A loop phenylalanine, flanked by a glutamate and an asparagine, sat in the middle of the modelled binding site on the protein translation factor SUI1 homolog from Aeropyrum pernix. The binder was a nanobody. Every structure and binding outcome here came from prediction, not measurement.

Target sequence: MMDESLCGGLPPEICEQLSVEEQIIKIRLEKRRFGREVTIIEGINEKEFNLKKLASTLKSRLATGGTAKNGRIELQGDHRHRVKKILVELGFPEENITIID

Starting nanobody: DVQLVESGGGLVQPGGSLRLSCAASGFTSGLETMGWFRQAPGKEREFIGAILLSDGSTYYAVSEKGRFTISRDNSKNTLYLQMNSLRPEDTAVYYCAASLEWIGVRFRQFYDYWGQGTLVTVSS

Structure prediction before any mutation:
Amino acid sequence: MMDESLCGGLPPEICEQLSVEEQIIKIRLEKRRFGREVTIIEGINEKEFNLKKLASTLKSRLATGGTAKNGRIELQGDHRHRVKKILVELGFPEENITIID
Amino acid sequence: DVQLVESGGGLVQPGGSLRLSCAASGFTSGLETMGWFRQAPGKEREFIGAILLSDGSTYYAVSEKGRFTISRDNSKNTLYLQMNSLRPEDTAVYYCAASLEWIGVRFRQFYDYWGQGTLVTVSS
């Protein structure tokens, strides 16, 4: 349990004690080449969620491009706040979602 | 067009066991997930557990792990919920649910079909 990014940034020893229902979803912005911005969603458990289909739902609602890879969802542009709103509408607990400014 | 019918509910004493069944009919070959939820009086419907139909993987709410077991009859479109060590707080209407598309299992928003429910009463 060495990769903190797969557990919403929590230390590994704490993460191992959390249930799936308590895991933290992180939404952050990443700057890429040529000034492009990408919204990154981390912490969604691939065993319980089909990240590809979830990414498709987000891309459709945000009218943007993106992909699901390496346990993360990536969306073109800065959609951090809109993503949080959509995830809550889909049933994710708001208290489990953290936007990183 | 999928129909789900739960059965097996009833009155049981604390500490007892009960097995619920959910019979699925219609175009069940397209289902990707099935799950169990329950709703106690005055409370919201809560997730108990689910199964992915492709590989049989099961998922449970943390609070119910170890007491409840989900299984499926491979020769029939029937989902089971085995409940052990029942307590009065397990009293609820138990619902079977199913989805044509696996996006996730634990939120009611992911399920397309629901049964009418079966009542389980745990009382002395």
């Amino acid at each position: 349990m060495m990769d903190e990014s797969l557990c919403g940034g929590l230390p590994p020893e704490i993460c191992e004690q959390l249930s799936v229902e308590e895991q933290i979803i992180k939404i952050r912005l990443e700057k890429r080449r040529f000034g492009r911005e990408v919204t990154i969603i981390e912490g969604i458990n691939e065993k319980e969620f089909n990240l590809k289909k979830l990414a498709s739902t987000l891309k459709s609602r945000l009218a943007t491009g993106g992909t699901a890879k390496n346990g993360r969802i990536e969306l073109q542009g800065d959609h951090r706040h809109r993503v949080k709103k959509i995830l809550v509408e889909l049933g994710f607990p708001e208290e489990n979602i953290t936007i990183i400014d | 067009d999928v129909q789900l019918v739960e059965s097996g509910g009833g009155l049981v004493q604390p500490g007892g066991s009960l097995r619920l069944s959910c019979a699925a009919s219609g175009f069940t070959s397209g289902l990707e997930t099935m799950g169990w939820f329950r709703q106690a009086p005055g409370k919201e419907r809560e997730f108990i557990g689910a199964i992915l139909l492709s590989d049989g993987s099961t998922y449970y709410a943390v609070s119910e792990k170890g007491r409840f077991t989900i299984s499926r009859d491979n020769s029939k479109n029937t989902l089971y919920l085995q409940m052990n060590s029942l307590r009065p707080e397990d009293t609820a209407v138990y619902y079977c649910a199913a989805s044509l598309e696996w996006i996730g299992v634990r939120f009611r928003q992911f399920y397309d079909y629901w049964g009418q429910g079966t009542l389980v009463t745990v009382s002395s």

Numbering ran sequentially along each chain, not by an antibody scheme. At the start, the nanobody's CDR3 surrounded target Phe49 with Trp102, Phe107 and Phe110, while binder Glu32 and Arg106 formed salt bridges with target Lys53 and Glu48, respectively. Each candidate was made from the best design so far, called the parent sequence.

E101D/W102H/F107Q/Q109H probably left the binder holding the target far less tightly. The original residues had touched target Phe49, Asn50, Lys53 and Leu90 through Phe92; the candidate had no reliable pose. Trading two aromatics for more polar groups plausibly hurt, though no single mutation could be blamed.

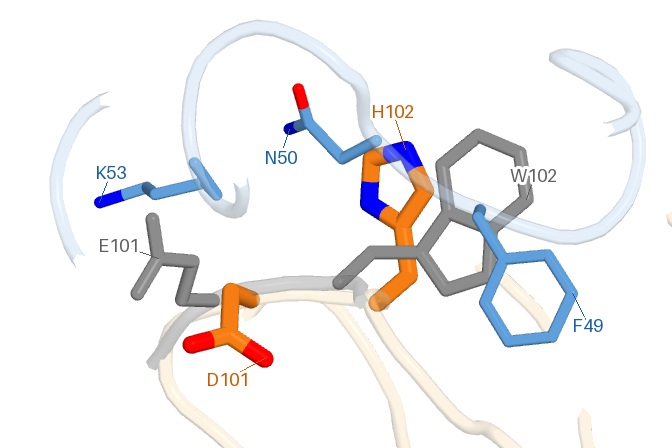
W102H and E101D near target Phe49, Asn50 and Lys53, with the old binder overlaid on the new pose, old side chains gray, new ones orange and target residues blue. Throughout, dashed lines are the polar contacts of just the one model drawn; the discussion ignores those that don't recur across predictions.

V105R, compared with the parent sequence, was predicted to reduce affinity. Valine had grazed target Glu48, whereas arginine hydrogen-bonded to it and to the Lys47 backbone. Binder Arg106 lost its salt bridge, suggesting that the adjacent arginines competed for one carboxylate.

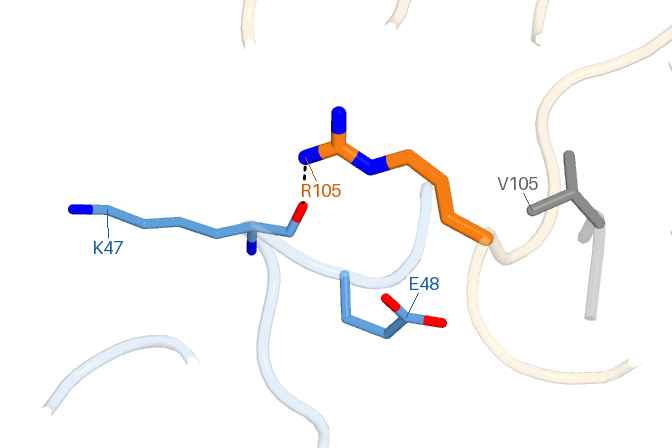
V105R beside target Lys47 and Glu48.

G30S/V105I/F107Y/Q109R was likely detrimental to binding. Binder Phe107 and Gln109 had covered the target patch around Phe49 and Leu90, while Gly30 and Val105 made little or no contact. The new pose was too uncertain to explain the loss.

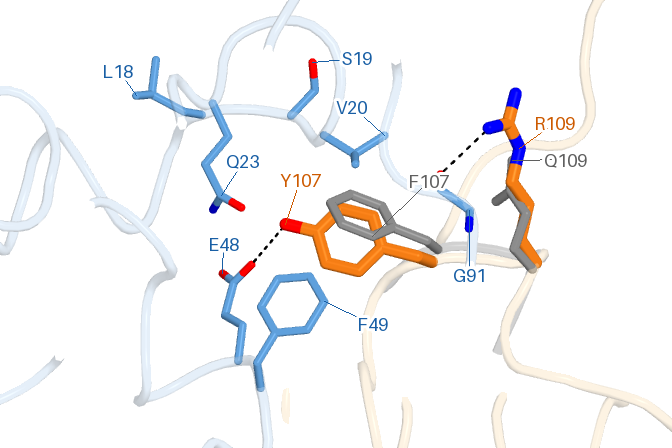
F107Y and Q109R, overlaid near target Val20, Phe49 and Gly91.

G104S probably loosened binding. Serine rested against target Phe49, which glycine had only brushed, but binder Phe110 lost that ring and Gln109 left target Leu90. Even a small side chain here may have disturbed how CDR3 settled.

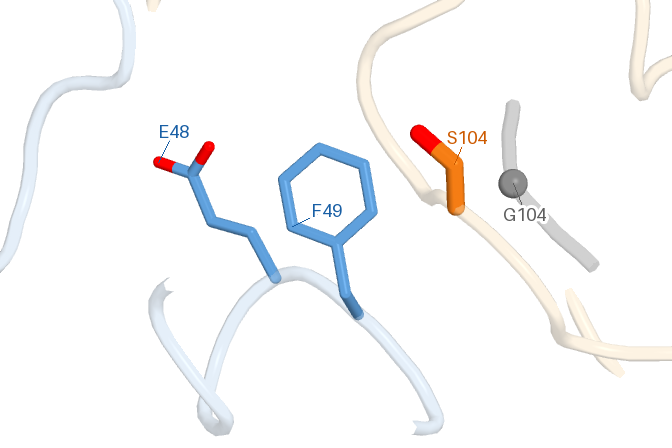
G104S beside target Glu48 and Phe49.

F107Y was predicted to preserve affinity. Tyrosine kept the ring's contacts with target Phe49, Gly91 and Phe92 and added Pro93. The hydroxyl seemed tolerated without clear benefit, and the parent sequence stayed unchanged.

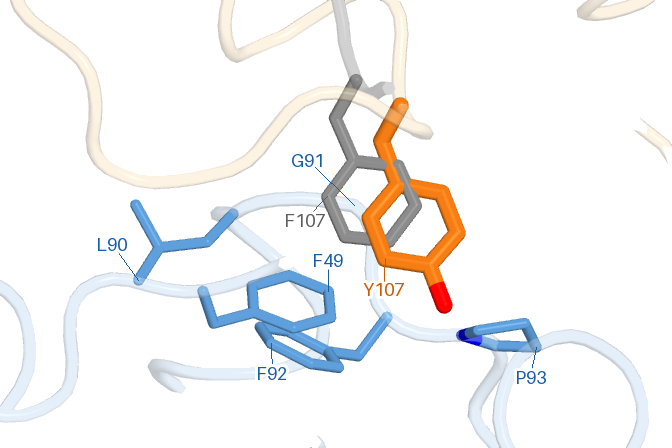
F107Y among target Phe49, Gly91, Phe92 and Pro93.

F107N was likely harmful to binding. Asparagine hydrogen-bonded to the backbone of target Gly91 but gave up Phe49 and Phe92. Together with the tyrosine result, this suggested that aromatic packing was worth more here than a polar bond.

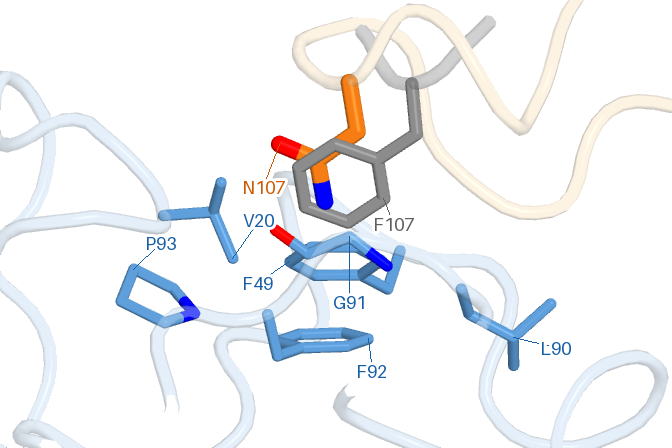
F107N near target Phe49, Gly91 and Phe92.

G30S/S99P/F107Y/Q109R probably made binding much weaker. Binder Gly30 and Ser99 had lacked steady contacts, unlike Phe107 and Gln109, and no trustworthy pose emerged. Proline restricts the backbone and might have distorted CDR3, but it was never tested alone.

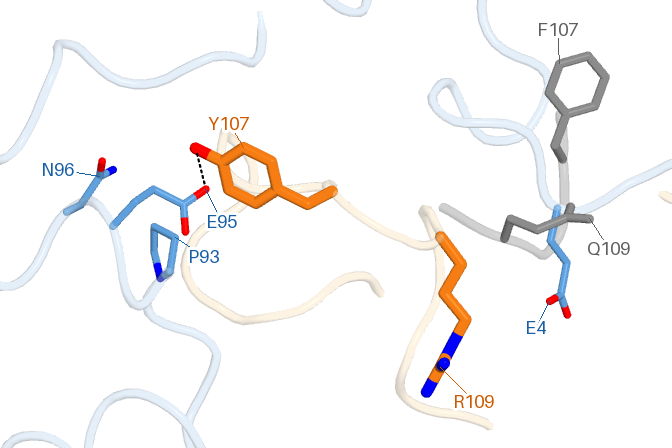
F107Y and Q109R, overlaid near target Pro93, Glu95 and Asn96.

W102N was predicted to reduce affinity sharply. Tryptophan had lain against target Phe49 and Asn50, and without it the binder could not be placed reliably. A small amide presumably could not replace the broad indole surface.

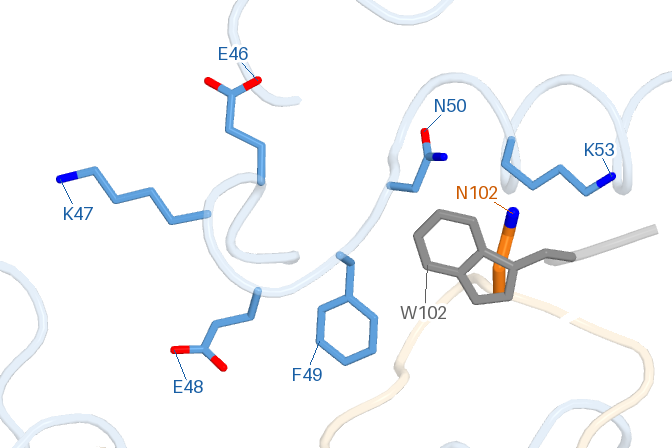
W102N near target Phe49, Asn50 and Lys53.

Y59W was likely beneficial for binding and entered the parent sequence. This CDR2 position kept its hydrogen bond to the backbone of target Lys47 and lost its packing against Glu48, so the contacts did not explain the gain.

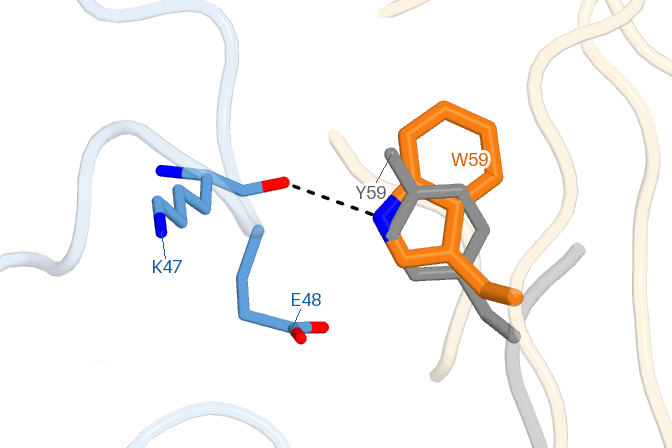
Y59W beside target Lys47 and Glu48.

T33L/I103F/F107Y/Q109G probably tightened binding, and all four mutations were carried forward. In a shifted pose, binder Phe103 retained isoleucine's backbone bond to target Asn50 and its contact with Leu54, adding the helical residues Lys53 and Leu90. Binder Tyr107 exchanged target Val20 and Gly91 for Glu22 and Pro93 and hydrogen-bonded to Asn96. Binder Gly109 largely released target Leu90, and position 33 still made no steady contact. Broader nonpolar packing and the new hydrogen bond may have helped, but the credit could not be divided.

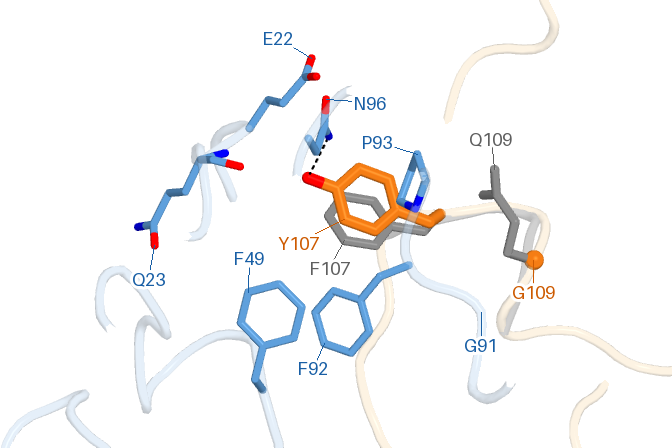
F107Y and Q109G, overlaid near target Phe49, Gly91, Pro93 and Asn96.

W102R was predicted to cut affinity severely. Tryptophan had packed against target Asn50 and bonded to it through its own backbone; arginine yielded no dependable pose. Since a long charged side chain failed as the short polar one had, the indole itself appeared important.

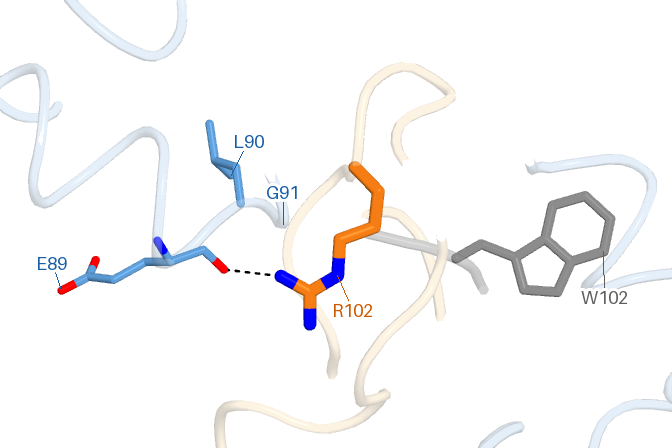
W102R, overlaid near target Glu89, Leu90 and Gly91.

F110Y was likely very damaging to binding. Phenylalanine had nestled among target Phe49, Leu90, Gly91 and Phe92. Tyrosine touched Val20 and Phe49 and bonded to the Leu90 backbone, but the pose moved and binder Glu32 lost its salt bridge. This largely nonpolar patch apparently could not take a hydroxyl without rearrangement.

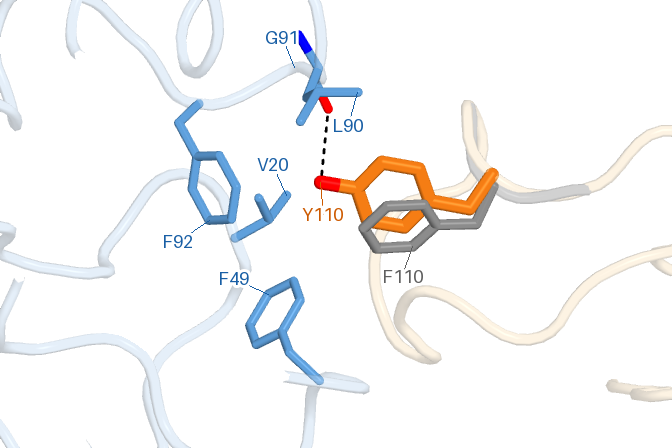
F110Y, overlaid among target Val20, Phe49, Leu90 and Phe92.

V105I probably left binding slightly tighter and joined the parent sequence. Valine had only skimmed target Val20 and Glu48, whereas isoleucine packed against Glu48 and paired with its backbone. A few contacts elsewhere lapsed, perhaps limiting the gain.

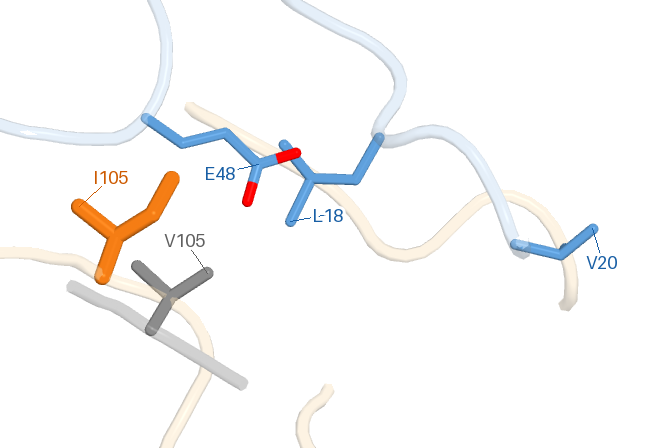
V105I near target Leu18, Val20 and Glu48.

W59Q was predicted to leave affinity about the same and was not kept. Glutamine preserved the bond to the backbone of target Lys47 and leaned on that residue instead of Glu16 and Leu18. The pose shifted and binder Glu32 lost its salt bridge, yet a ring seemed dispensable here.

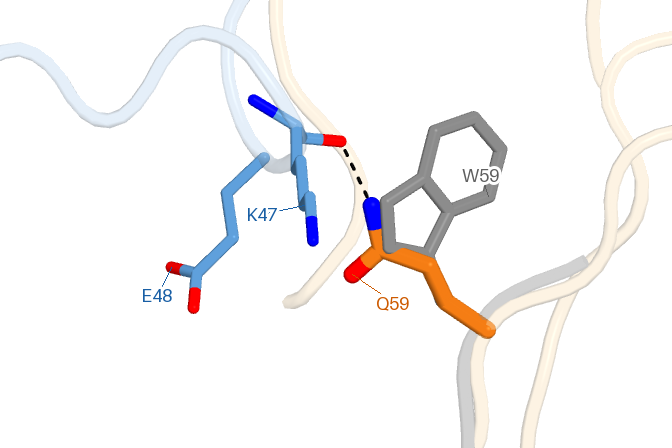
W59Q, overlaid beside target Lys47 and Glu48.

I105L was likely neutral for binding, so isoleucine stayed. Leucine reproduced the packing and backbone bond with target Glu48 and also reached Leu18, suggesting that either aliphatic shape fitted.

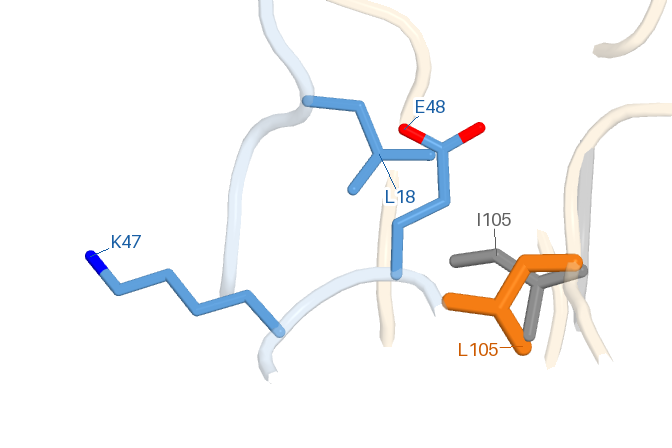
I105L near target Leu18, Lys47 and Glu48.

T58L/E101Q/F103Y/F110I probably weakened binding greatly. As the pose shifted, binder Leu58 lost threonine's backbone pairing with target Ile14 and Glu16, and binder Ile110 no longer reached target Phe49 or Leu90. Binder Tyr103 gained a hydrogen bond to target Thr57, while position 101 remained marginal. The losses at 58 and 110 were plausible causes, though neither was isolated.

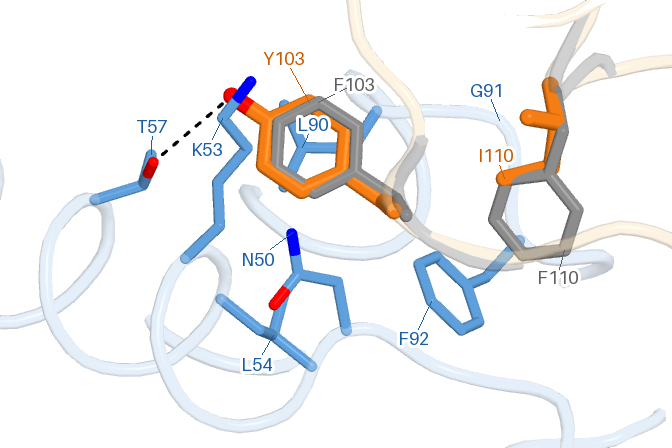
F103Y and F110I near target Leu54, Thr57, Leu90 and Phe92.

The best design overall carried T33L/Y59W/I103F/V105I/F107Y/Q109G. It had a confidently modelled interface and was predicted to bind far better than the starting nanobody.

Final sequence: DVQLVESGGGLVQPGGSLRLSCAASGFTSGLELMGWFRQAPGKEREFIGAILLSDGSTWYAVSEKGRFTISRDNSKNTLYLQMNSLRPEDTAVYYCAASLEWFGIRYRGFYDYWGQGTLVTVSS

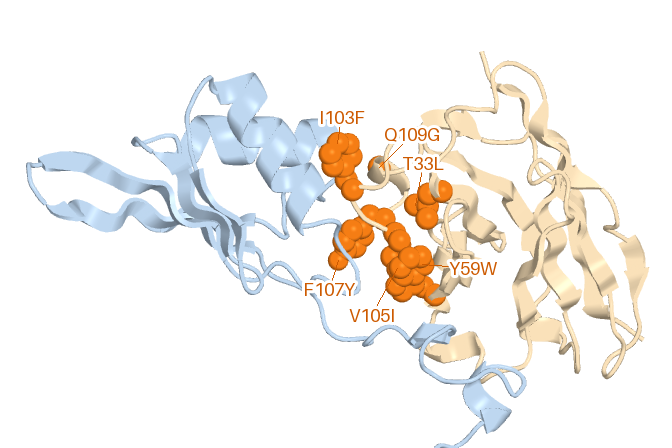
The final complex, with the target pale blue, the binder pale orange and side chains changed from the start as orange spheres.

Taken together, the predictions favored an aromatic CDR3 spread around target Phe49 and Asn50. The clearest preferences in the binder were tryptophan at 102 and phenylalanine at 110. Position 107 accepted phenylalanine or tyrosine, and 105 suited isoleucine or leucine against target Glu48. Binder Phe103 covered the helical surface around target Leu54, although its support came only from a combined mutation.

Outside CDR3, the favored model paired the backbone of binder Thr58 and Tyr60 with the target stretch from Ile14 to Leu18, and every side chain tried at binder position 59 hydrogen-bonded to target Lys47. The predictions argued against asparagine or arginine at binder position 102, serine in place of Gly104, arginine at 105, asparagine at 107 and tyrosine at 110. In several of these candidates, a new hydrogen bond did not appear to repay the packing or salt bridge that was lost.